# Nanobody swaps against a glutaredoxin domain-containing protein

The target is a glutaredoxin domain-containing protein from a Candidatus Nanogingivalaceae bacterium.

Target sequence: MAKVVYVYTKPNCVQCRMVKRYLDNKKIPFIEINIENDEDVINFLKGQGISSAPAIFYGETDKNNGLLLENATNFTGNNQNELKKLVEFFE

Starting nanobody sequence: EVQLVESGGGLVQPGGSLRLSCTASGMISRIILMGWYRQAPGNQRELAATITSRDSPIYADSVKGRFTISRDKNTVYLQMNSLKPEDTAVYYCHLLLLPSSRYLQYYWGQGTQVTVSS

The two are predicted to dock like this:
Amino acid sequence: MAKVVYVYTKPNCVQCRMVKRYLDNKKIPFIEINIENDEDVINFLKGQGISSAPAIFYGETDKNNGLLLENATNFTGNNQNELKKLVEFFE
Amino acid sequence: EVQLVESGGGLVQPGGSLRLSCTASGMISRIILMGWYRQAPGNQRELAATITSRDSPIYADSVKGRFTISRDKNTVYLQMNSLKPEDTAVYYCHLLLLPSSRYLQYYWGQGTQVTVSS
Repeated sequence: MAKVVYVYTKPNCVQCRMVKRYLDNKKIPFIEINIENDEDVINFLKGQGISSAPAIFYGETDKNNGLLLENATNFTGNNQNELKKLVEFFE
Repeated sequence: EVQLVESGGGLVQPGGSLRLSCTASGMISRIILMGWYRQAPGNQRELAATITSRDSPIYADSVKGRFTISRDKNTVYLQMNSLKPEDTAVYYCHLLLLPSSRYLQYYWGQGTQVTVSS
């Protein structure tokens, strides 16, 4: 089982760059997905109650290399409190 | 089930080139991202390059200008030019599918070794 971080970003997004820099400095690997007006991705995020970028999902994966969303944590923005919790999860 | 078939690794001298490919097959829903992450001994797996289904590439700073990622349907390619010893790593293909309301599904390839040594 592995710990994963997915970061959904958009172009010209200051908070997206701040989050990526924070994770890089903490040496936490993550997968970046540029939303780029992909309506399917946008609809997924809206279904999770998310309407802004960056949107961050993290948690521990199952044996099938998937992340069950009810067991994952998500948040948006350059949220320092949530970023600290994410780092503690990886410690 | 989905399978990732990687190829193109090997041993090259500094300054050489390699071209990696990775084909996804099987019961594939909507792909949103493909690409490569790499892992050298003693290091964490790190980004090399990814590309979205909208052909938006992302490169690690360490490979910009030397690596080019491209995609043709379910196959992703990484052209690696001007290779350096620091590029030595196992390169893992990554595939991310459009998440469902409950589940984020991804796949990793088994990895292909790239060794840059004189």

Everything below, from the structures to the verdicts on binding, is computed by a model that judges predicted interfaces, and nothing has been measured in a lab; residues are numbered straight along each chain.

## R30I and T52E

This variant is predicted to be strongly damaging, so the starting nanobody remains the best design so far. R30 sits in CDR1, where it forms salt bridges with the target's D38 and D40. T52, in CDR2, makes only slight contact with the target's N34. With both swaps in place, the model finds no binding arrangement it trusts, so the new contacts can't be read. A likely factor is that isoleucine has no charge to offer those two acids, but the pair doesn't show how much T52E contributes.

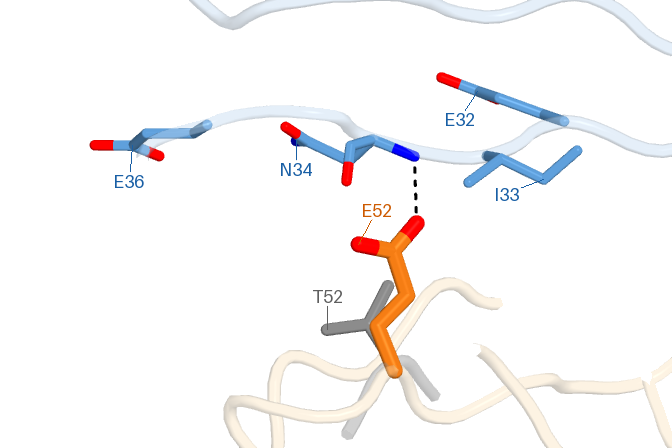
Close-up of T52E, with the old side chain in gray, the new one in orange and the target's E32, I33, N34 and E36 in blue. Each close-up shows one of several predicted models, with close polar atoms joined by dashes; the discussion ignores those that don't recur across predictions.

## S56Y and L104W

The model expects this pair to be damaging, and it is not carried forward. In CDR2, S56 hydrogen-bonds to the target's E36 and rests against it; Y56 leaves E36 and leans on the target's N34 instead. In CDR3, L104 sits among the target's Y6, L67 and L69. W104 keeps L67 and L69, trades Y6 for Y8, and adds F44 and F57. Its neighbors pay, though: S101 loses its backbone hydrogen bond to Q48, and Y103 and Q105 each lose a contact. Perhaps tryptophan is simply too large here, so that it gains contacts of its own while disturbing those around it.

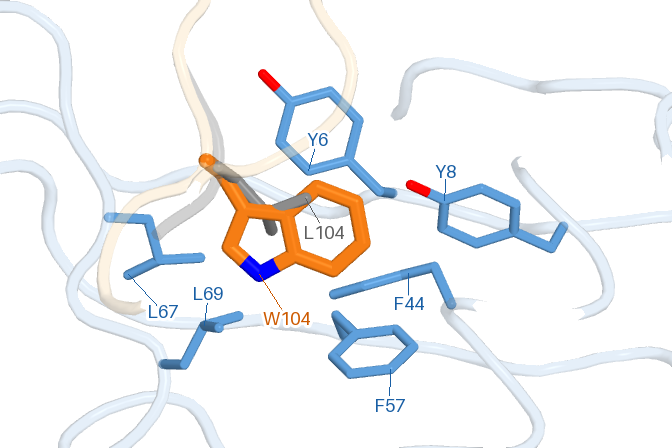
Close-up of L104W with the target's Y6, Y8, F44, F57, L67 and L69.

## R30Y and Q105T

Predicted to be strongly damaging, this variant is dropped. The R30 salt bridges to the target's D38 and D40 are at stake again, this time along with Q105 in CDR3, whose side chain hydrogen-bonds to the backbone of the target's N64 and N65. The model gives no dependable arrangement for the new side chains. Tyrosine is polar but carries no positive charge, so it probably can't stand in for arginine beside two acids. The loss of Q105 may matter just as much.

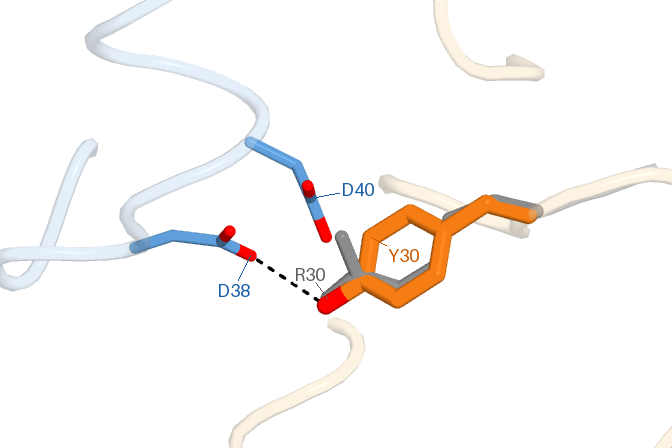
Close-up of R30Y with the target's D38 and D40.

## R54L and Y103F

Here too the prediction is strongly damaging, and the best design so far is unchanged. R54, in CDR2, rests against the target's D38, and L54 still does. Y103, in CDR3, hydrogen-bonds to the target's D62 and packs against D62, G66, L67 and L68. F103 keeps G66, L67 and L68 but loses D62 altogether. Phenylalanine is tyrosine without the hydroxyl, which plausibly explains the missing hydrogen bond. Nearby, the S101 backbone bond to Q48 disappears and Q105 lets go of N64, so the damage isn't confined to the swapped positions.

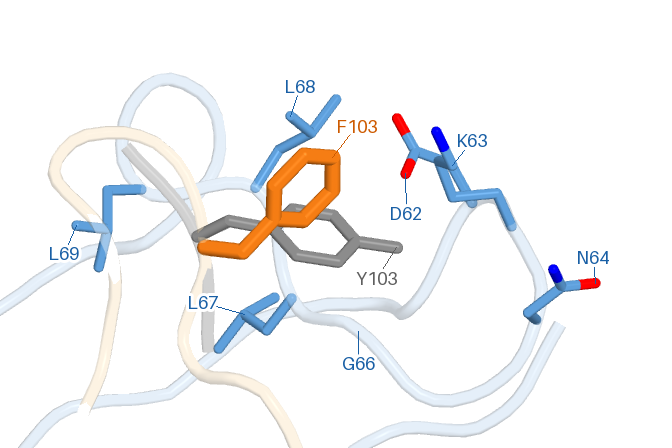
Close-up of Y103F with the target's D62, K63, N64, G66, L67, L68 and L69.

## I58N and S101P

This pair is predicted to be advantageous, and both swaps are carried forward. I58, in CDR2, rests against the target's E32, while N58 hydrogen-bonds to it. An amide is a better chemical match for an acid than an oily side chain, which may be part of the gain. In CDR3, P101 keeps the backbone hydrogen bond to the target's Q48 that S101 made. Elsewhere, Y37 gains a hydrogen bond to the backbone of E32 and L104 reaches F44, while L98 loses V41 and Y106 exchanges T61 for I31. The two swaps arrive together, so neither can claim the credit.

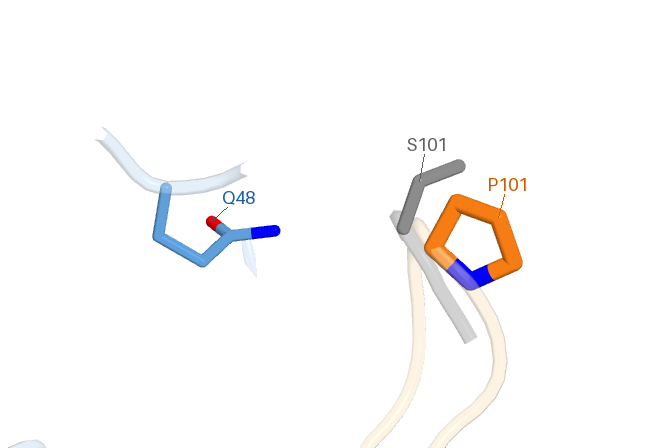
Close-up of S101P with the target's Q48.

## S56D and L98P

The outlook for this variant is strongly damaging, and the best design so far stands. S56 gives up its hydrogen bond and packing with the target's E36, because D56 settles into no lasting contact. L98, in CDR3, rests against the target's D40, and P98 only grazes it. R102 does pick up a salt bridge with the target's E70, but L33, R54 and P101 all lose contacts. One possible reason is that the smaller proline fills less space than leucine beside D40, though S56D can't be ruled out as the cause.

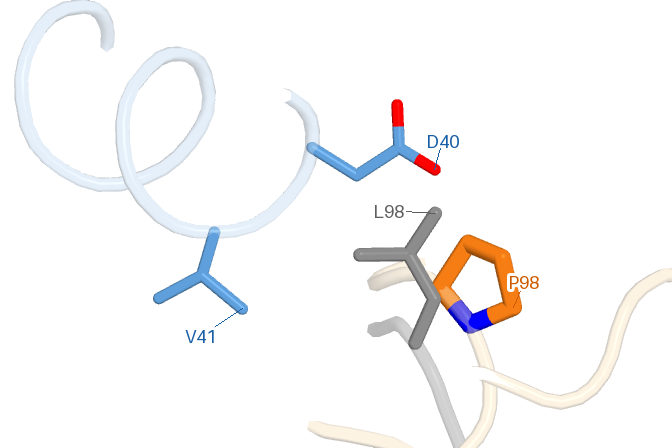
Close-up of L98P with the target's D40 and V41.

## P101G and Y103L

Strongly damaging is the prediction, and neither swap is kept. Before the change, P101 supplies a backbone hydrogen bond to the target's Q48, while Y103 bonds to D62 and packs along D62, G66, L67 and L68. Afterwards the model commits to no arrangement worth interpreting. Leucine is oily like part of tyrosine's ring but has no hydroxyl, so the D62 hydrogen bond presumably can't form. Glycine's share in the result is unknown.

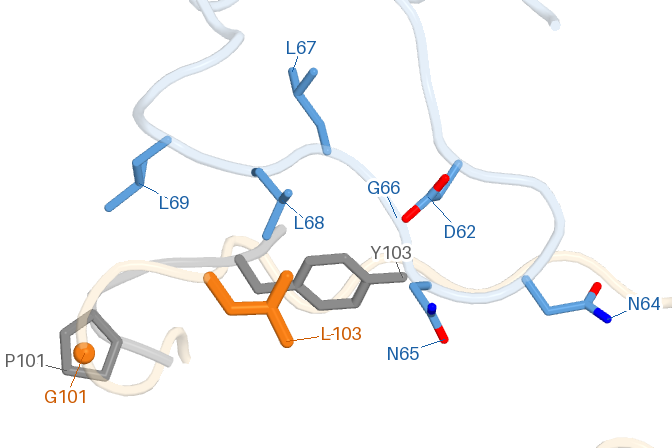
Close-up of Y103L and P101G with the target's D62, N64, N65, G66, L67, L68 and L69.

## S56E and P99T

This variant is predicted to be about neutral, so the best design so far stays as it is. E56 ends up near the target's E36, acid facing acid, where S56 made a hydrogen bond. In CDR3, P99 packs against the target's F44, and T99 finds no lasting partner. I32, L98 and P101 each lose a contact as well. Against that, R102 forms a salt bridge with the target's E70 and Q105 packs on G66. These gains may offset the losses, which would fit a result that goes neither way.

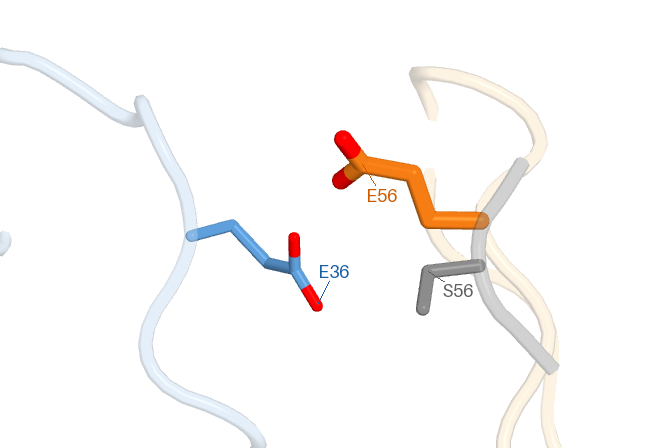
Close-up of S56E with the target's E36.

## S56T and L96D

The model rates this pair as advantageous, and both swaps join the best design so far. In CDR2, T56 keeps only a light touch on the target's E36. In CDR3, L96 packs against the target's I33; D96 holds that contact, packs on Y6 and adds a hydrogen bond to Y6. Swapping an oily side chain for one that can hydrogen-bond to a tyrosine is a plausible source of the gain. R102 also forms a salt bridge with E70, and Y106 regains T61, so the benefit may be spread out.

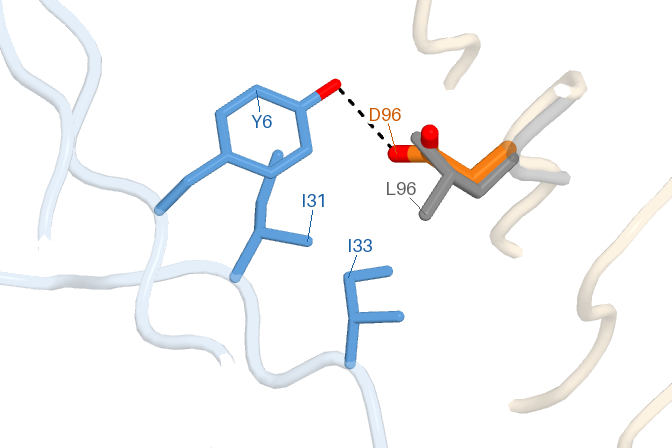
Close-up of L96D with the target's Y6, I31 and I33.

## I32E and L33A

Predicted to be advantageous, this variant becomes the best design so far. Both positions lie in CDR1. I32 packs against the target's V41, and the binder's new E32 packs on V41 and I33 but comes close to D38, another acid. L33 packs on the target's I33, while A33 barely reaches it. R30 also loses its salt bridge with D38, keeping the one with D40. On paper these changes look mixed or even unfavorable, and the contacts don't explain the improvement.

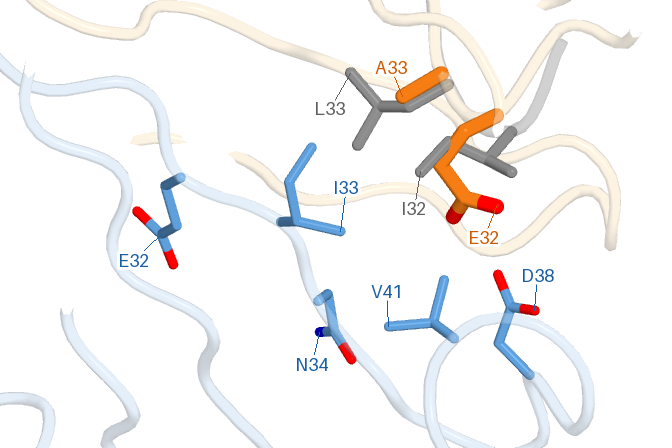
Close-up of I32E and L33A with the target's E32, I33, N34, D38 and V41.

## P101L and L104R

This pair is predicted to be damaging and is left behind. L101 gives up the backbone hydrogen bond to the target's Q48 and packs on D40, V41 and F44 instead. L104 by now lies among the target's Y6, F44, F57, L67 and L69. R104 keeps Y6, adds I33 and Y8, and hydrogen-bonds to Y8, but loses the packing on the other four. A charged side chain is probably a poor tenant for such an oily site. D96 also loses its contacts with Y6.

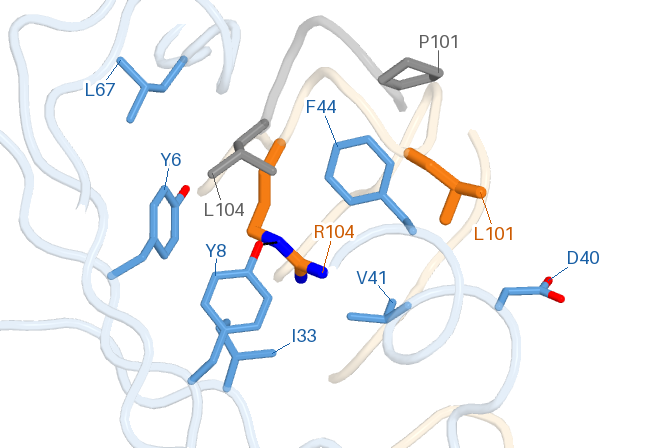
Close-up of L104R and P101L with the target's Y6, Y8, I33, D40, V41, F44 and L67.

## N58V and D96Y

The prediction is strongly damaging, and N58 and D96 both stay. V58 loses the hydrogen bond to the target's E32 and packs on N34. Y96 still packs on the target's Y6 and I33, but its hydrogen bond goes to Y8 rather than Y6. Valine's side chain can't hydrogen-bond, so the lost link to E32 is a reasonable suspect. Even so, Y96 keeps much of what D96 had, and the contacts alone don't account for so large a drop.

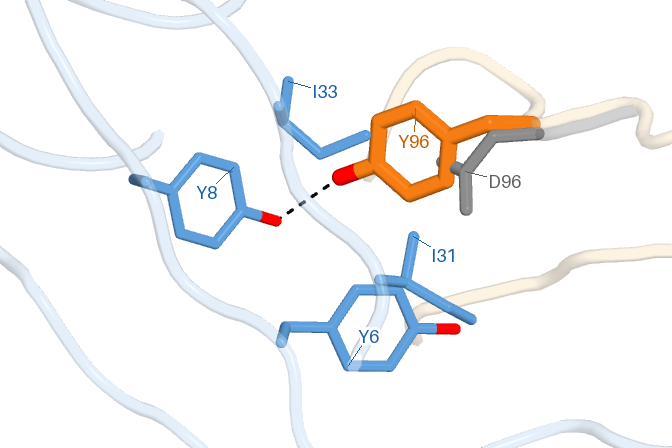
Close-up of D96Y with the target's Y6, Y8, I31 and I33.

## N58S and L104K

Another strongly damaging prediction, and the best design so far holds. N58 brings its hydrogen bond to the target's E32, and L104 its packing on Y6, F44, F57, L67 and L69. After the swaps the model can't place the binder with any assurance, so there are no new contacts to compare. Lysine would put a positive charge among mostly oily neighbors, which is likely to be costly. Whether serine at 58 adds to the harm is open.

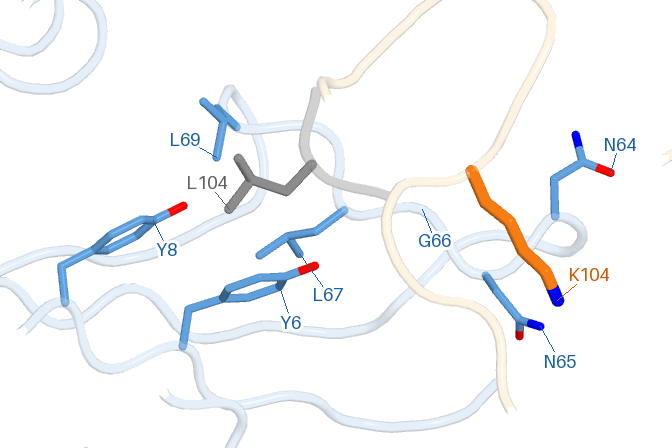
Close-up of L104K, the variant laid onto the earlier design's pose, with the target's Y6, Y8, N64, N65, G66, L67 and L69.

## A33W and Q105S

This variant is expected to be strongly damaging, and it goes no further. W33 packs on the target's I33 and V41, far more than A33 manages. Q105 hydrogen-bonds to the backbone of the target's N64, whereas S105 only brushes Y6, N65 and G66. Serine is shorter than glutamine and may not reach that bond. The binder's E32 also comes close to a second acid, D40, so the extra packing from tryptophan comes with changes that could outweigh it.

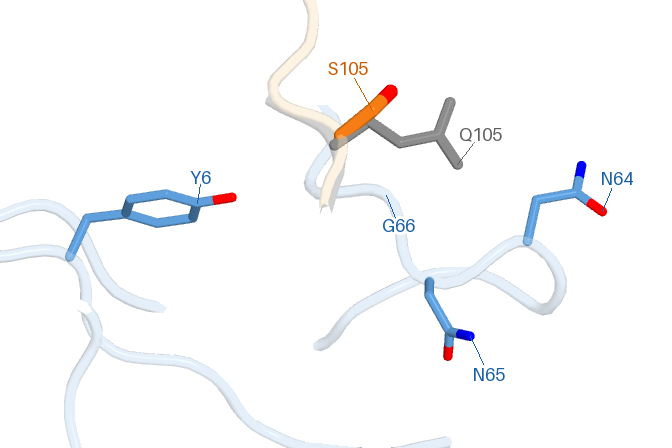
Close-up of Q105S with the target's Y6, N64, N65 and G66.

## L104S and Q105I

Strongly damaging again, by the model's estimate, with nothing carried forward. These neighbors in CDR3 do different jobs: L104 packs into the oily cluster around the target's F44 and F57, and Q105 hydrogen-bonds to the backbone of N64. The swaps reverse the chemistry, with a polar residue where packing is needed and an oily one where a hydrogen bond is needed. That mismatch is the likely problem, although the predicted arrangement is too uncertain to show it directly.

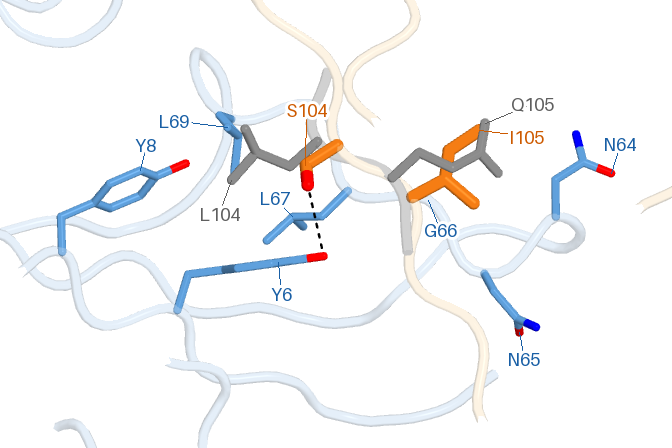
Close-up of L104S and Q105I with the target's Y6, Y8, N64, N65, G66, L67 and L69.

## P99Y and L104K

The model calls this pair strongly damaging, and the best design so far is untouched. P99 packs on the target's F44, close to where L104 also makes contact. With Y99 and K104 the binding arrangement is again unreliable, so Y99's own effect stays hidden. Lysine's charge in an oily site is the simplest explanation on offer.

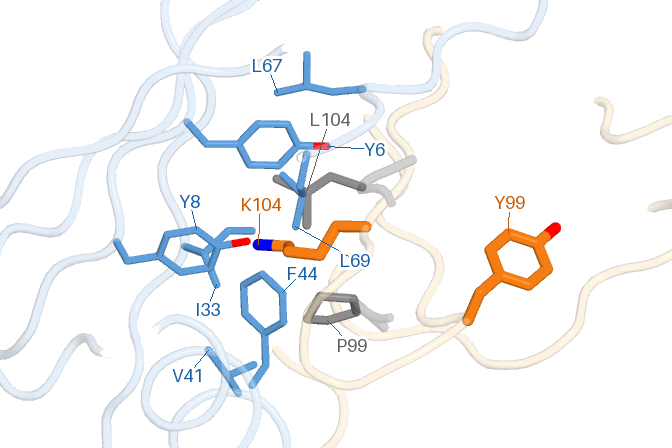
Close-up of L104K and P99Y, the variant laid onto the earlier design's pose, with the target's Y6, Y8, I33, V41, F44, L67 and L69.

## S100G and L104V

This variant is predicted to be damaging, and it is not adopted. S100, in CDR3, makes light contact with the target's F44 and L69, and G100 does the same. V104 keeps the backbone hydrogen bonds with L67 and the packing on Y6 and L69, but loses the side-chain packing on F44, F57 and L67. Valine is oily like leucine but smaller, so it probably leaves part of the site unfilled.

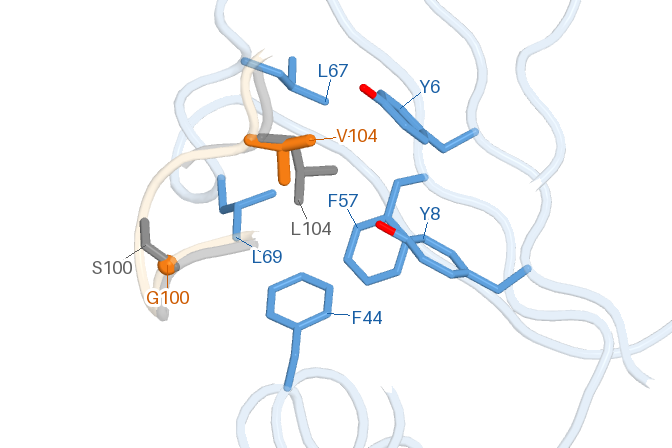
Close-up of L104V and S100G with the target's Y6, Y8, F44, F57, L67 and L69.

## R54G and Q105L

Strongly damaging is the forecast, and both original residues stay. In the best design so far, R54 packs on the target's D38 and forms salt bridges with D38 and D40. G54 scarcely meets D38. L105 loses the hydrogen bond to the backbone of N64 and lightly touches Y6, N65 and G66. T56 gains a hydrogen bond to the backbone of E36, yet P101 loses its bond to Q48. Removing a positive charge beside two acids is a plausible cause, with the loss at Q105 a second candidate.

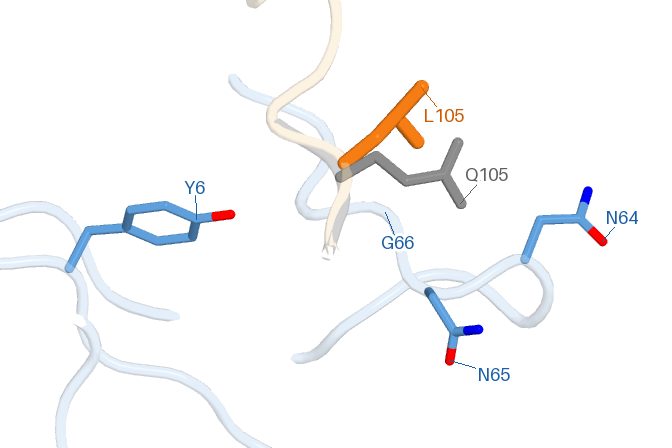
Close-up of Q105L with the target's Y6, N64, N65 and G66.

## E32D and L104S

This last variant is predicted to be strongly damaging, so the best design so far is final. The binder's E32 packs on the target's I33 and V41, but D32 finds no lasting contact. S104 trades the whole oily cluster for packing and a hydrogen bond with N65, and the binder as a whole sits differently on the target. Small, polar serine probably can't anchor the loop as leucine does, though the shifted pose makes it hard to assign blame.

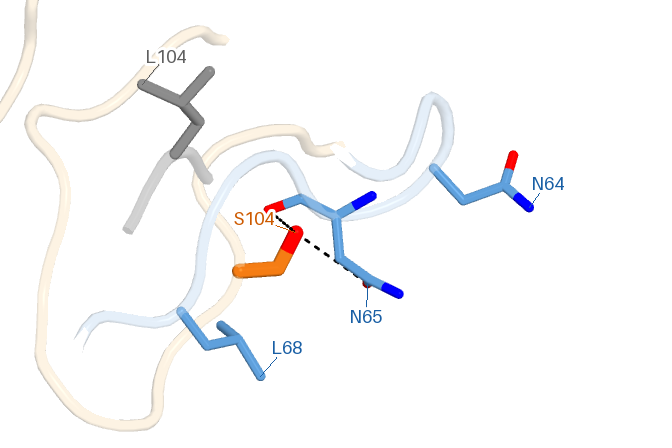
Close-up of L104S, the old binder laid onto the new pose, with the target's N64, N65 and L68.

## The overall best design

The best design overall is the one reached with I32E and L33A. It carries I32E, L33A, S56T, I58N, L96D and S101P, and is predicted to be a large improvement on the starting nanobody.

Final nanobody sequence: EVQLVESGGGLVQPGGSLRLSCTASGMISRIEAMGWYRQAPGNQRELAATITSRDTPNYADSVKGRFTISRDKNTVYLQMNSLKPEDTAVYYCHLDLLPSPRYLQYYWGQGTQVTVSS

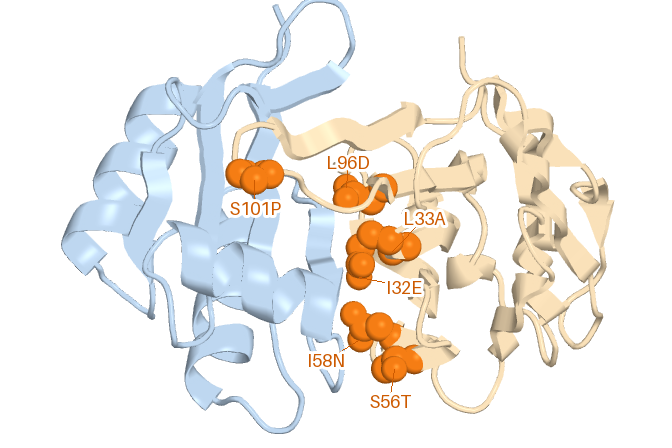
The whole final complex, with the target in pale blue, the binder in pale orange and the side chains that differ from the start as orange spheres.

## What this target wants from a binder

Every variant here changes two positions at once, so these lessons are what the predictions favor, not proof about any single residue.

The clearest is position 104, which faces the target's Y6, F44, F57, L67 and L69. The predictions favor leucine: tryptophan, valine, arginine, lysine and serine all appear only in damaging pairs. An oily side chain of middling size seems to suit the site, and charged or small polar ones are best avoided.

Next door, Q105 hydrogen-bonds to the backbone of the target's N64, and threonine, serine, isoleucine and leucine all come with strongly damaging results. Y103 looks similar. It combines packing on G66, L67 and L68 with a hydrogen bond to D62, and neither phenylalanine nor leucine offers both.

The target's D38 and D40 favor positive charge, supplied by R30 and R54. Uncharged replacements at either position appear only in strongly damaging pairs. Acids nearby aren't ruled out, since the binder's E32 belongs to the best design despite its closeness to D38, for reasons the contacts don't reveal.

Polar side chains seem to fit two more places: N58 beside the target's E32, and D96 beside Y6. At 101, proline is kept, while glycine and leucine come with damaging pairs. Position 56 looks more forgiving, with threonine kept and glutamate part of a neutral pair, though aspartate and tyrosine sit in damaging ones.

For a new binder, the predictions favor keeping L104, Q105, Y103 and the two arginines, and exploring elsewhere, ideally one swap at a time.